Substitutions in a minibinder against a cyanobacterial sigma factor

Our target was a sigma-70 family protein from Cyanobacteriota, one of the sigma factors that direct RNA polymerase to promoters. The site was largely helical, with aromatic and aliphatic side chains lying among lysines, arginines and glutamines. All the complexes were modelled and all the binding outcomes predicted from them, so nothing here was measured.

The target sequence, which may be only part of the protein, was: MNVIDQQLKQLAQEAQQHPPRSKQRQQALAKLLGAIQQSGKLTRPYPGQFHGFYEDIYDEAKQRLFCYICERIDDYNPSFEVLQWVNFLLKQRFFMEASRSMMPTVHKGIDAKRVKRLTLDDLEKNNPAEVNPQLTPSLSQEIIHYLETDPEGLFNQTYTSNQPAANFQFLALKLLSGYSWKEISEELGIKISTLSSFYQRCLTKFSPKLREYLSS

The starting binder, with 67 residues and three helices, was: SLYQEMYEILEEAAEDAIPLEDLFDVFKLFEPELDDDEDPDDNEEYIEVADVMEELTMIYIILQAQQ

Computed backbone of the complex, before any changes:
């Protein structure tokens, strides 16, 4: 058990105990952000990139991260470590957002995904992980069985666009069967953007149940 | 490829036990910038990201269950 990780977890939970915008929450958040910085364990993503601009991008990314922590501290789940959470977001989200915001001319025609892709390809000549990962047959069958049986009736009853046919059970089973969003959209007469957003909300809502089923 | 880049992020997220909602926010960075009056359903890049996201999200749930 890491002492710093335990201290950060305690400060995050202390902030969660107080109402938003209260003085007590603000004090706990200030202590949390200070402890994160004093830890010296914040990552510095993509070393050697963005010559001449790196520190400005990094400072902006840290500001975005700290604002996010303050706004979303109620979303912190103590089953994972604070540093793991914040370093993932710093690297994968906020550094990318900051680089887009501060260097649009340098990255014209290149977005965050292309900058990352170019950097990885340039540093690693051959990426042997080009193999397309797939679900194992037994795990796929377990999920399909759970979705088909729908033992609580929840997957079938959760639908979008006032169309009971456009429900989570139907969408999940179609997708697992290899249908694309385009094909499903044409079948249901519902926009891909609507179906995709609805499916993401359903996965967020139902993922604890799916994980519990697969773990048993 | 888009799939490989997003999968590498998924693997890192799984090691760090990142909440599914935060993974979604990262994946949305791959979505194209749309003009104000552009329909996302007419943008092939948007559709590709949506298809990859659904596949990888189910994989992520399974990986979390195995940990």
């Amino acid at each position: 058990m890491n002492v710093i990780d335990q201290q950060l977890k305690q400060l995050a939970q202390e902030a969660q105990q107080h109402p938003p915008r209260s003085k007590q929450r603000q004090q706990a958040l200030a202590k949390l952000l200070g402890a994160i910085q004093q830890s010296g364990k914040l990552t510095r993503p993509y070393p050697g990139q963005f010559h001449g601009f790196y520190e400005d991008i990094y400072d902006e990314a840290k500001q975005r991260l700290f604002c996010y922590i303050c706004e979303r501290i109620d979303d912190y789940n103590p089953s994972f470590e604070v540093l793991q959470w914040v370093n993932f977001l710093l690297k994968q989200r906020f550094f990318m957002e900051a680089s887009r915001s501060m260097m649009p001319t340098v990255h014209k025609g290149i977005d965050a995904k292309r900058v990352k892709r170019l950097t990885l390809d340039d540093l690693e000549k051959n990426n042997p992980a080009e193999v397309n990962p797939q679900l194992t047959p037994s795990l796929s069958q377990e999920i399909i069985h759970y979705l088909e049986t729908d033992p609580e009736g929840l997957f079938n009853q959760t639908y979008t666009s006032n169309q009971p046919a456009a429900n989570f059970q139907f969408l999940a089973l179609k997708l697992l069967s290899g249908y694309s969003w385009k094909e499903i959209s044409e079948e249901l007469g519902i926009k891909i953007s609507t179906l995709s957003s609805f499916y993401q909300r359903c996965l967020t809502k139902f993922s604890p149940k799916l994980r519990e089923y697969l773990s048993s | 490829s888009l799939y490989q880049e997003m999968y590498e992020i998924l693997e890192e997220a799984a090691e760090d036990a990142i909440p599914l909602e935060d993974l979604f926010d990262v994946f949305k960075l791959f979505e194209p910038e749309l003009d104000d009056d552009e329909d996302p359903d007419d943008n092939e890049e948007y559709i590709e990201v949506a298809d990859v996201m659904e596949e990888l999200t189910m994989i992520y749930i399974i990986l979390q269950a195995q940990q």

Each mutant was made from the best design so far, the incumbent, and ranked against it.

We began with D22F and L23F in the binder's second helix. D22 had hydrogen bonded to target Y68 and W85 and rested against L89, while binder L23 only grazed target F88. Binding was evaluated for the pair, which was predicted to hurt it, so the starting design stayed. Neither phenylalanine found a stable partner, the binder shifted, and its E12, D16 and D25 lost their packing against target F88, Q84 and R93, respectively. Losing the aspartate's hydrogen bonds was a plausible cause, though bulk at position 23 may also have mattered.

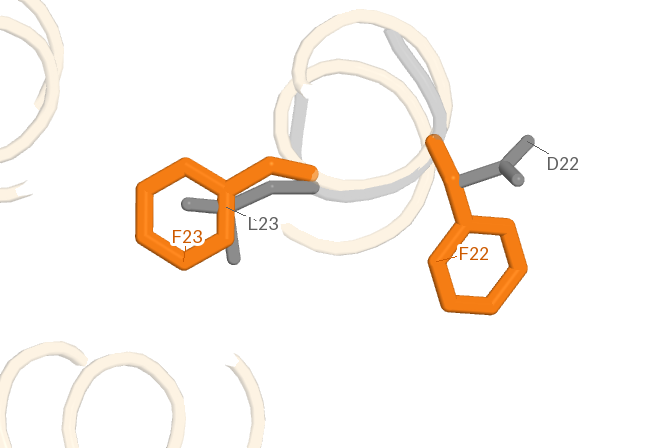
D22F and L23F, with the old binder laid onto the new pose, old side chains gray and new ones orange; target residues, blue elsewhere, are too distant to be drawn. The close-ups each come from a single predicted structure, whose polar contacts are dashed; only those that persist from model to model count as bonds in the text.

The next mutant carried L23P alone, replacing the same leucine beside target F88. In its presence, predicted binding appeared diminished, and it was set aside. The proline made no lasting contact and the pose moved. Binder I9 and E12 came off target F88, and E12 lost its salt bridge to target K91. Proline lacks the backbone hydrogen that a helix uses for bonding. With both mutants at this position shifting the pose, the leucine may have been supporting the binder's own shape.

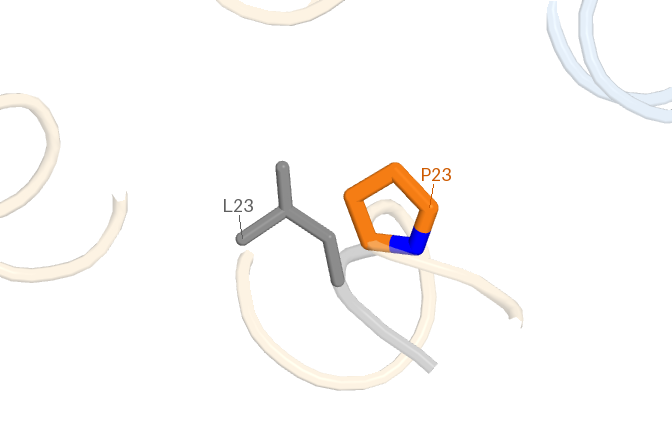
L23P, with the old binder laid onto the new pose and no target residue near enough to be drawn.

In the third helix, A50T replaced an alanine whose backbone hydrogen bonded to target W181. Per the model, it probably left recognition of the target intact, and the incumbent stood. The threonine leaned on W181, but the backbone bond was gone, as was a hydrogen bond from binder D41 to target S193. The gain and losses may have cancelled.

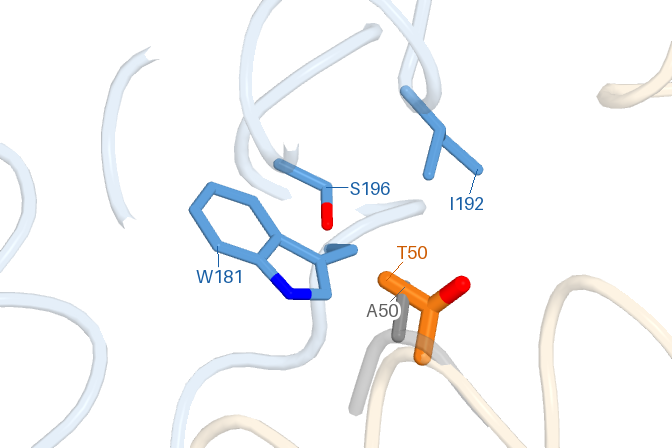
A50T, shown with target W181, I192 and S196.

Back in the second helix, F24I replaced a ring that had lain against target Q200 and L203. For this variant, the predicted affinity improved, and it became the incumbent. The isoleucine only brushed target Q200 and T204, but binder T57 gained a hydrogen bond to Q200, and binder V26 reached target R93. The smaller side chain perhaps let the surrounding surfaces settle together.

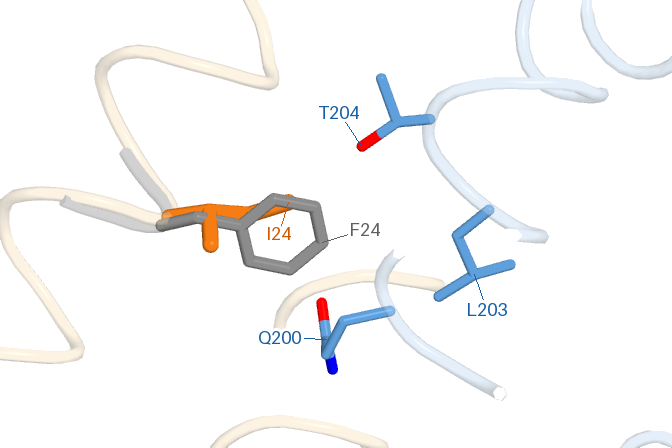
F24I, shown with target Q200, L203 and T204.

Then came E21S and E54A together. Binder E21, in the second helix, had formed a salt bridge with target R72 while lying near the like charge of D75. Binder E54, in the third, had sat against target L175, W181 and Y199. Grafting the pair onto the incumbent improved its modelled grip, and both were carried forward. S21 lightly touched target D75 and T204, and A54 kept the glutamate's partners. Binder Y7 picked up target V131, and binder L20 took over from T57 against target L203. Less repulsion at position 21, or removal of a charge from hydrophobic surroundings at 54, could explain the gain, but neither substitution was tried alone.

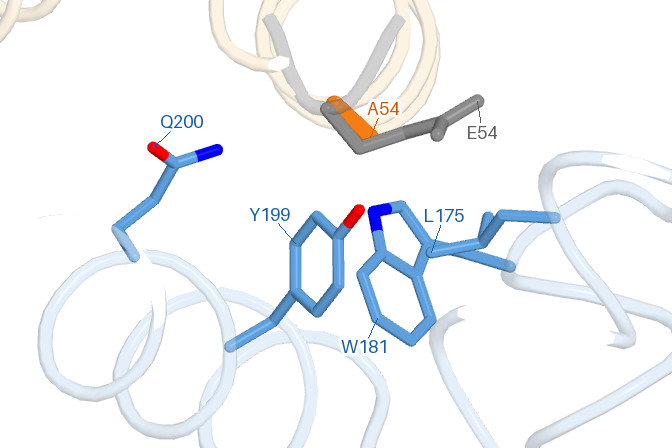
E54A, shown with target L175, W181, Y199 and Q200.

In the first helix, Q4E changed a glutamine that just reached target V131. Binding was evaluated for this substitution, which neither helped nor hurt in the prediction, and it was not kept. The glutamate made only glancing contact with target E130, presumably too little for its charge to matter.

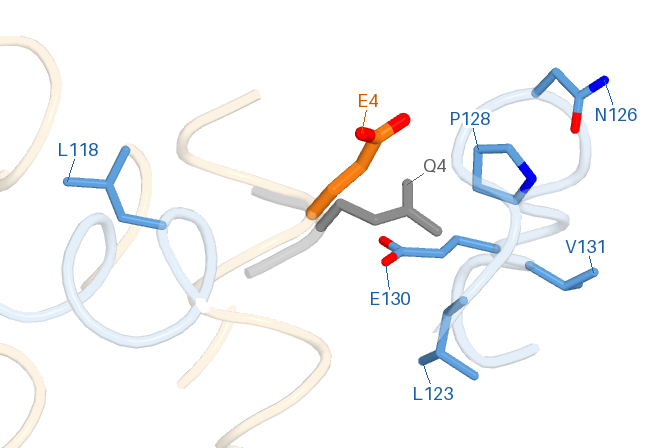
Q4E, shown with target L118, L123, N126, P128, E130 and V131.

At the end of that helix, D16Y replaced an aspartate resting on target Q84. With the tyrosine present, computed binding appeared unaffected, so the aspartate stayed. The ring also rested on Q84, and its extra surface apparently found no further use.

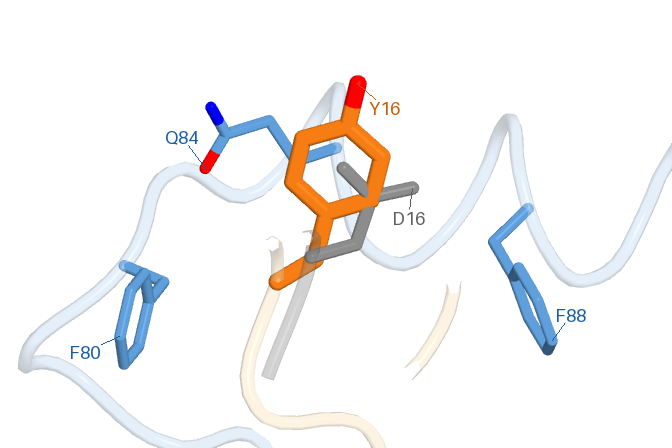
D16Y, shown with target F80, Q84 and F88.

Late in the third helix, I62L altered a residue nestled among target L135, L139 and L214. Per the model, recognition probably remained intact, and the incumbent was retained. The leucine held L135 and reached target I143, but gave up L139 and L214, while binder A65 lost its packing on target R211. This hydrophobic patch seemed able to accommodate either shape.

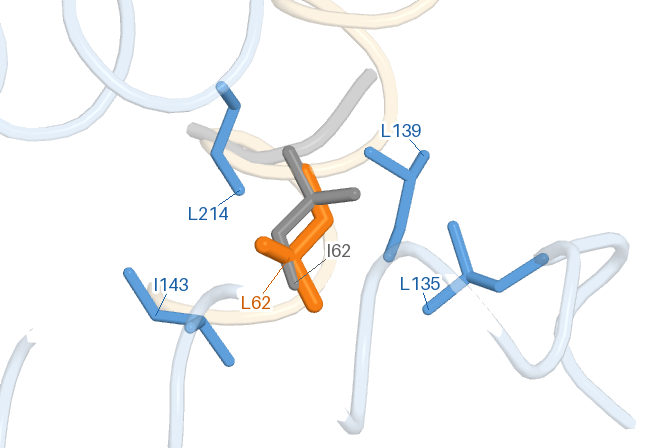
I62L, shown with target L135, L139, I143 and L214.

The following mutant combined E5K in the first helix with L20G in the second. Binder E5 had skimmed target R114 and L118, and binder L20 had pressed on target L203. For this variant, the expected affinity held steady, and neither substitution was adopted. The lysine lay against target V115 and L118, while the glycine had no stable contact. Binder T57 returned to L203, and the backbone of binder M53 hydrogen bonded to target Q200. These additions may have made up for the missing leucine, although the separate effects were unknown.

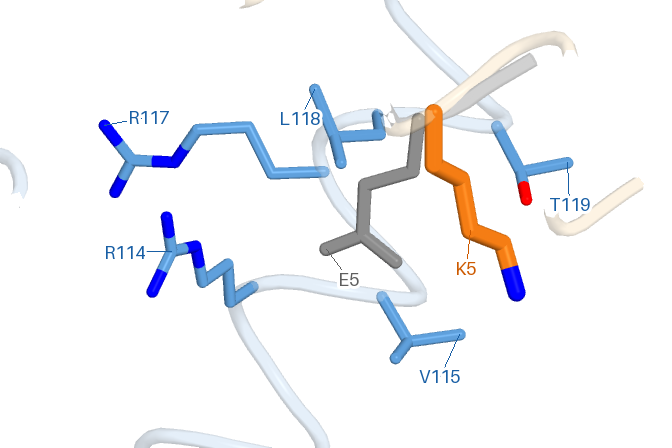
E5K, shown with target R114, V115, R117, L118 and T119.

E8D shortened a first-helix glutamate that had no persistent contact with the target. Grafting it onto the incumbent left the predicted grip unchanged, and it was dropped. The aspartate likewise found no partner, as one might expect away from the interface. Binder Y7 lost target V131 at no evident cost.

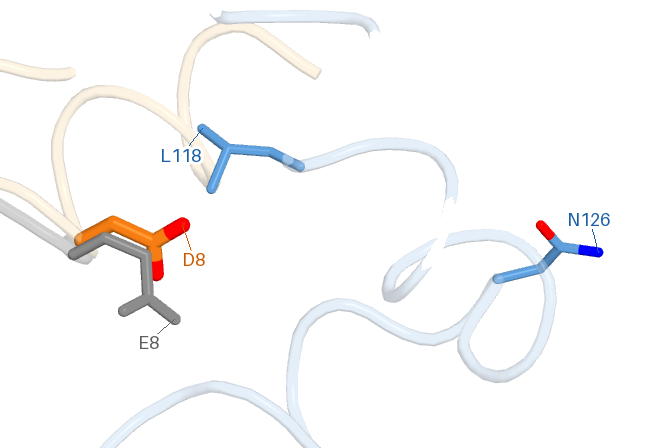
E8D, shown with target L118 and N126.

In the second helix, V26T put a hydroxyl in place of a methyl on a residue touching target F88, Q92 and R93. Binding was evaluated for the threonine, which was predicted neither to help nor to hurt, so valine remained. T26 let go of R93 but kept F88 and Q92, probably because its branched shape resembles valine's.

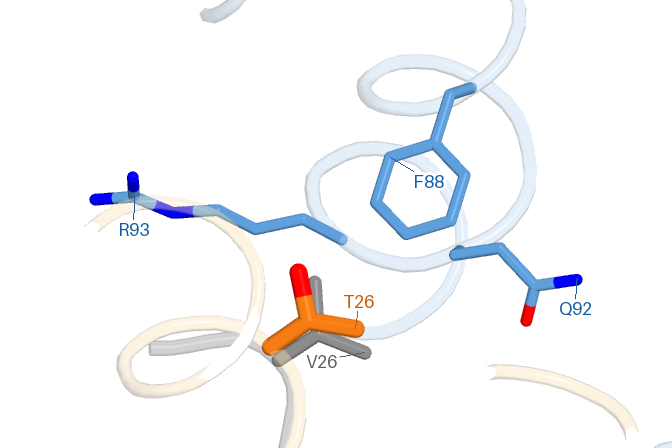
V26T, shown with target F88, Q92 and R93.

D16S brought us back to the binder aspartate lying against target Q84. In the presence of serine, modelled binding appeared unaffected, and the incumbent stayed. S16 scarcely reached target F80 and Q84. Elsewhere, binder Y3 gained packing on target N132 and P133, and binder E12 on target Q92, while binder Y7 lost target V131. With both tyrosine and serine tolerated, this position seemed to demand little of its side chain.

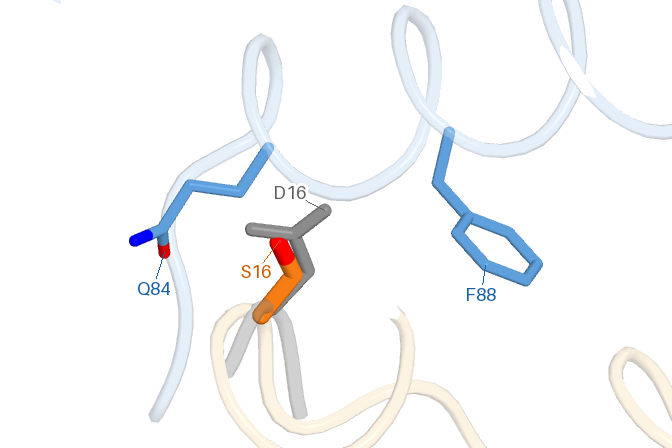
D16S, shown with target Q84 and F88.

In the loop before the third helix, D41N neutralized an aspartate that lay against target K191 and I192 and hydrogen bonded to the backbone of I192 and S193 and to the S193 side chain. Per the model, it probably left recognition intact, and it was not carried forward. Asparagine preserved all those contacts, although binder D39 lost its salt bridge to K191. Shape and hydrogen bonding therefore seemed more important than charge at position 41.

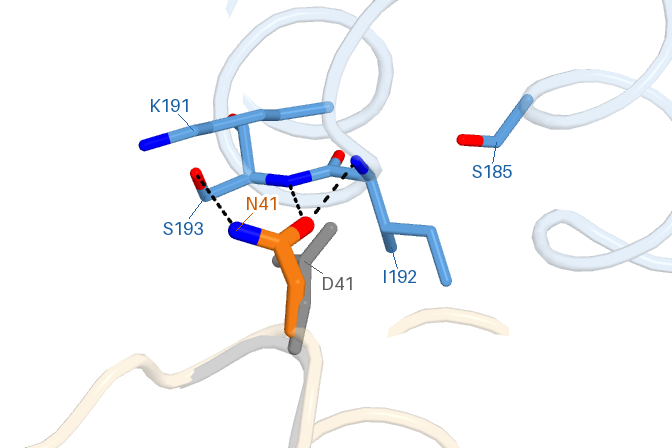
D41N, shown with target S185, K191, I192 and S193.

In the loop between the first two helices, A17G removed a methyl group from a residue resting on target F80. For this variant, the predicted affinity improved greatly, and it became the incumbent. Glycine itself only grazed target N77 and F80, but binder D16 and the backbone of binder E15 both gained hydrogen bonds to target Q84. Glycine permits backbone angles that alanine disfavors, so it may have let the turn relax and bring its neighbors into position.

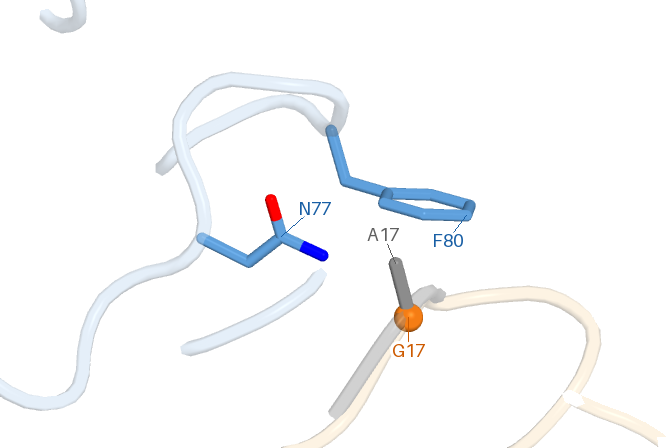
A17G, shown with target N77 and F80.

At the start of the second helix, L20F enlarged the leucine that touched target L203. Grafting it onto the incumbent left the computed grip unchanged, and leucine was kept. The ring spread across target L203, T204 and S207. The contacts did not explain why that broader footprint brought no benefit.

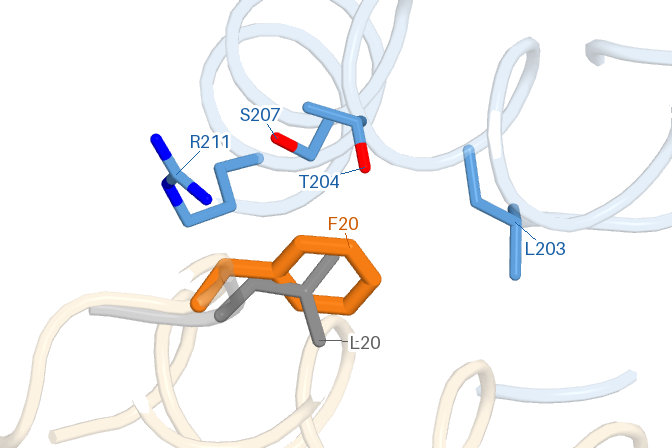
L20F, shown with target L203, T204, S207 and R211.

The best design in the series thus carried A17G, E21S, F24I and E54A. It ranked far above the start in predicted binding, and its interface was modelled with confidence.

Its sequence was: SLYQEMYEILEEAAEDGIPLSDLIDVFKLFEPELDDDEDPDDNEEYIEVADVMAELTMIYIILQAQQ

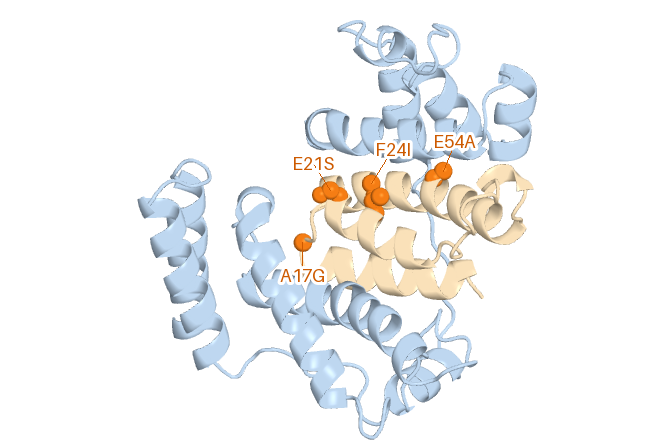
The whole final complex, with the target pale blue, the binder pale orange and the side chains that differ from the start as orange spheres.

So what did this target want from a binder? The predictions favored hydrophobic cover for target F88, supplied by binder I9, A13, I18 and V26, with threonine acceptable at 26. Beside that patch, binder D22 accepted hydrogen bonds from target Y68 and W85, and the binder's acidic E12 and D25 paired with target K91 and R93. Binder position 41 could use aspartate or asparagine to hold target I192 and S193. Along the third helix, the small A54 faced target L175, W181 and Y199, binder T57 hydrogen bonded to target Q200, and aliphatic residues at binder positions 58, 59, 61 and 62 met a leucine-rich surface. Many of these positions were never varied, so their roles rested on modelled contacts alone.

The predictions also favored smaller binder residues in particular places: glycine at 17 above all, isoleucine over phenylalanine at 24, and serine at 21 together with alanine at 54 in place of glutamates. Aromatic rings at 16 or 20 offered no advantage. What they advised against was proline at 23, or paired phenylalanines at 22 and 23, where aspartate and leucine remained the preferred choice.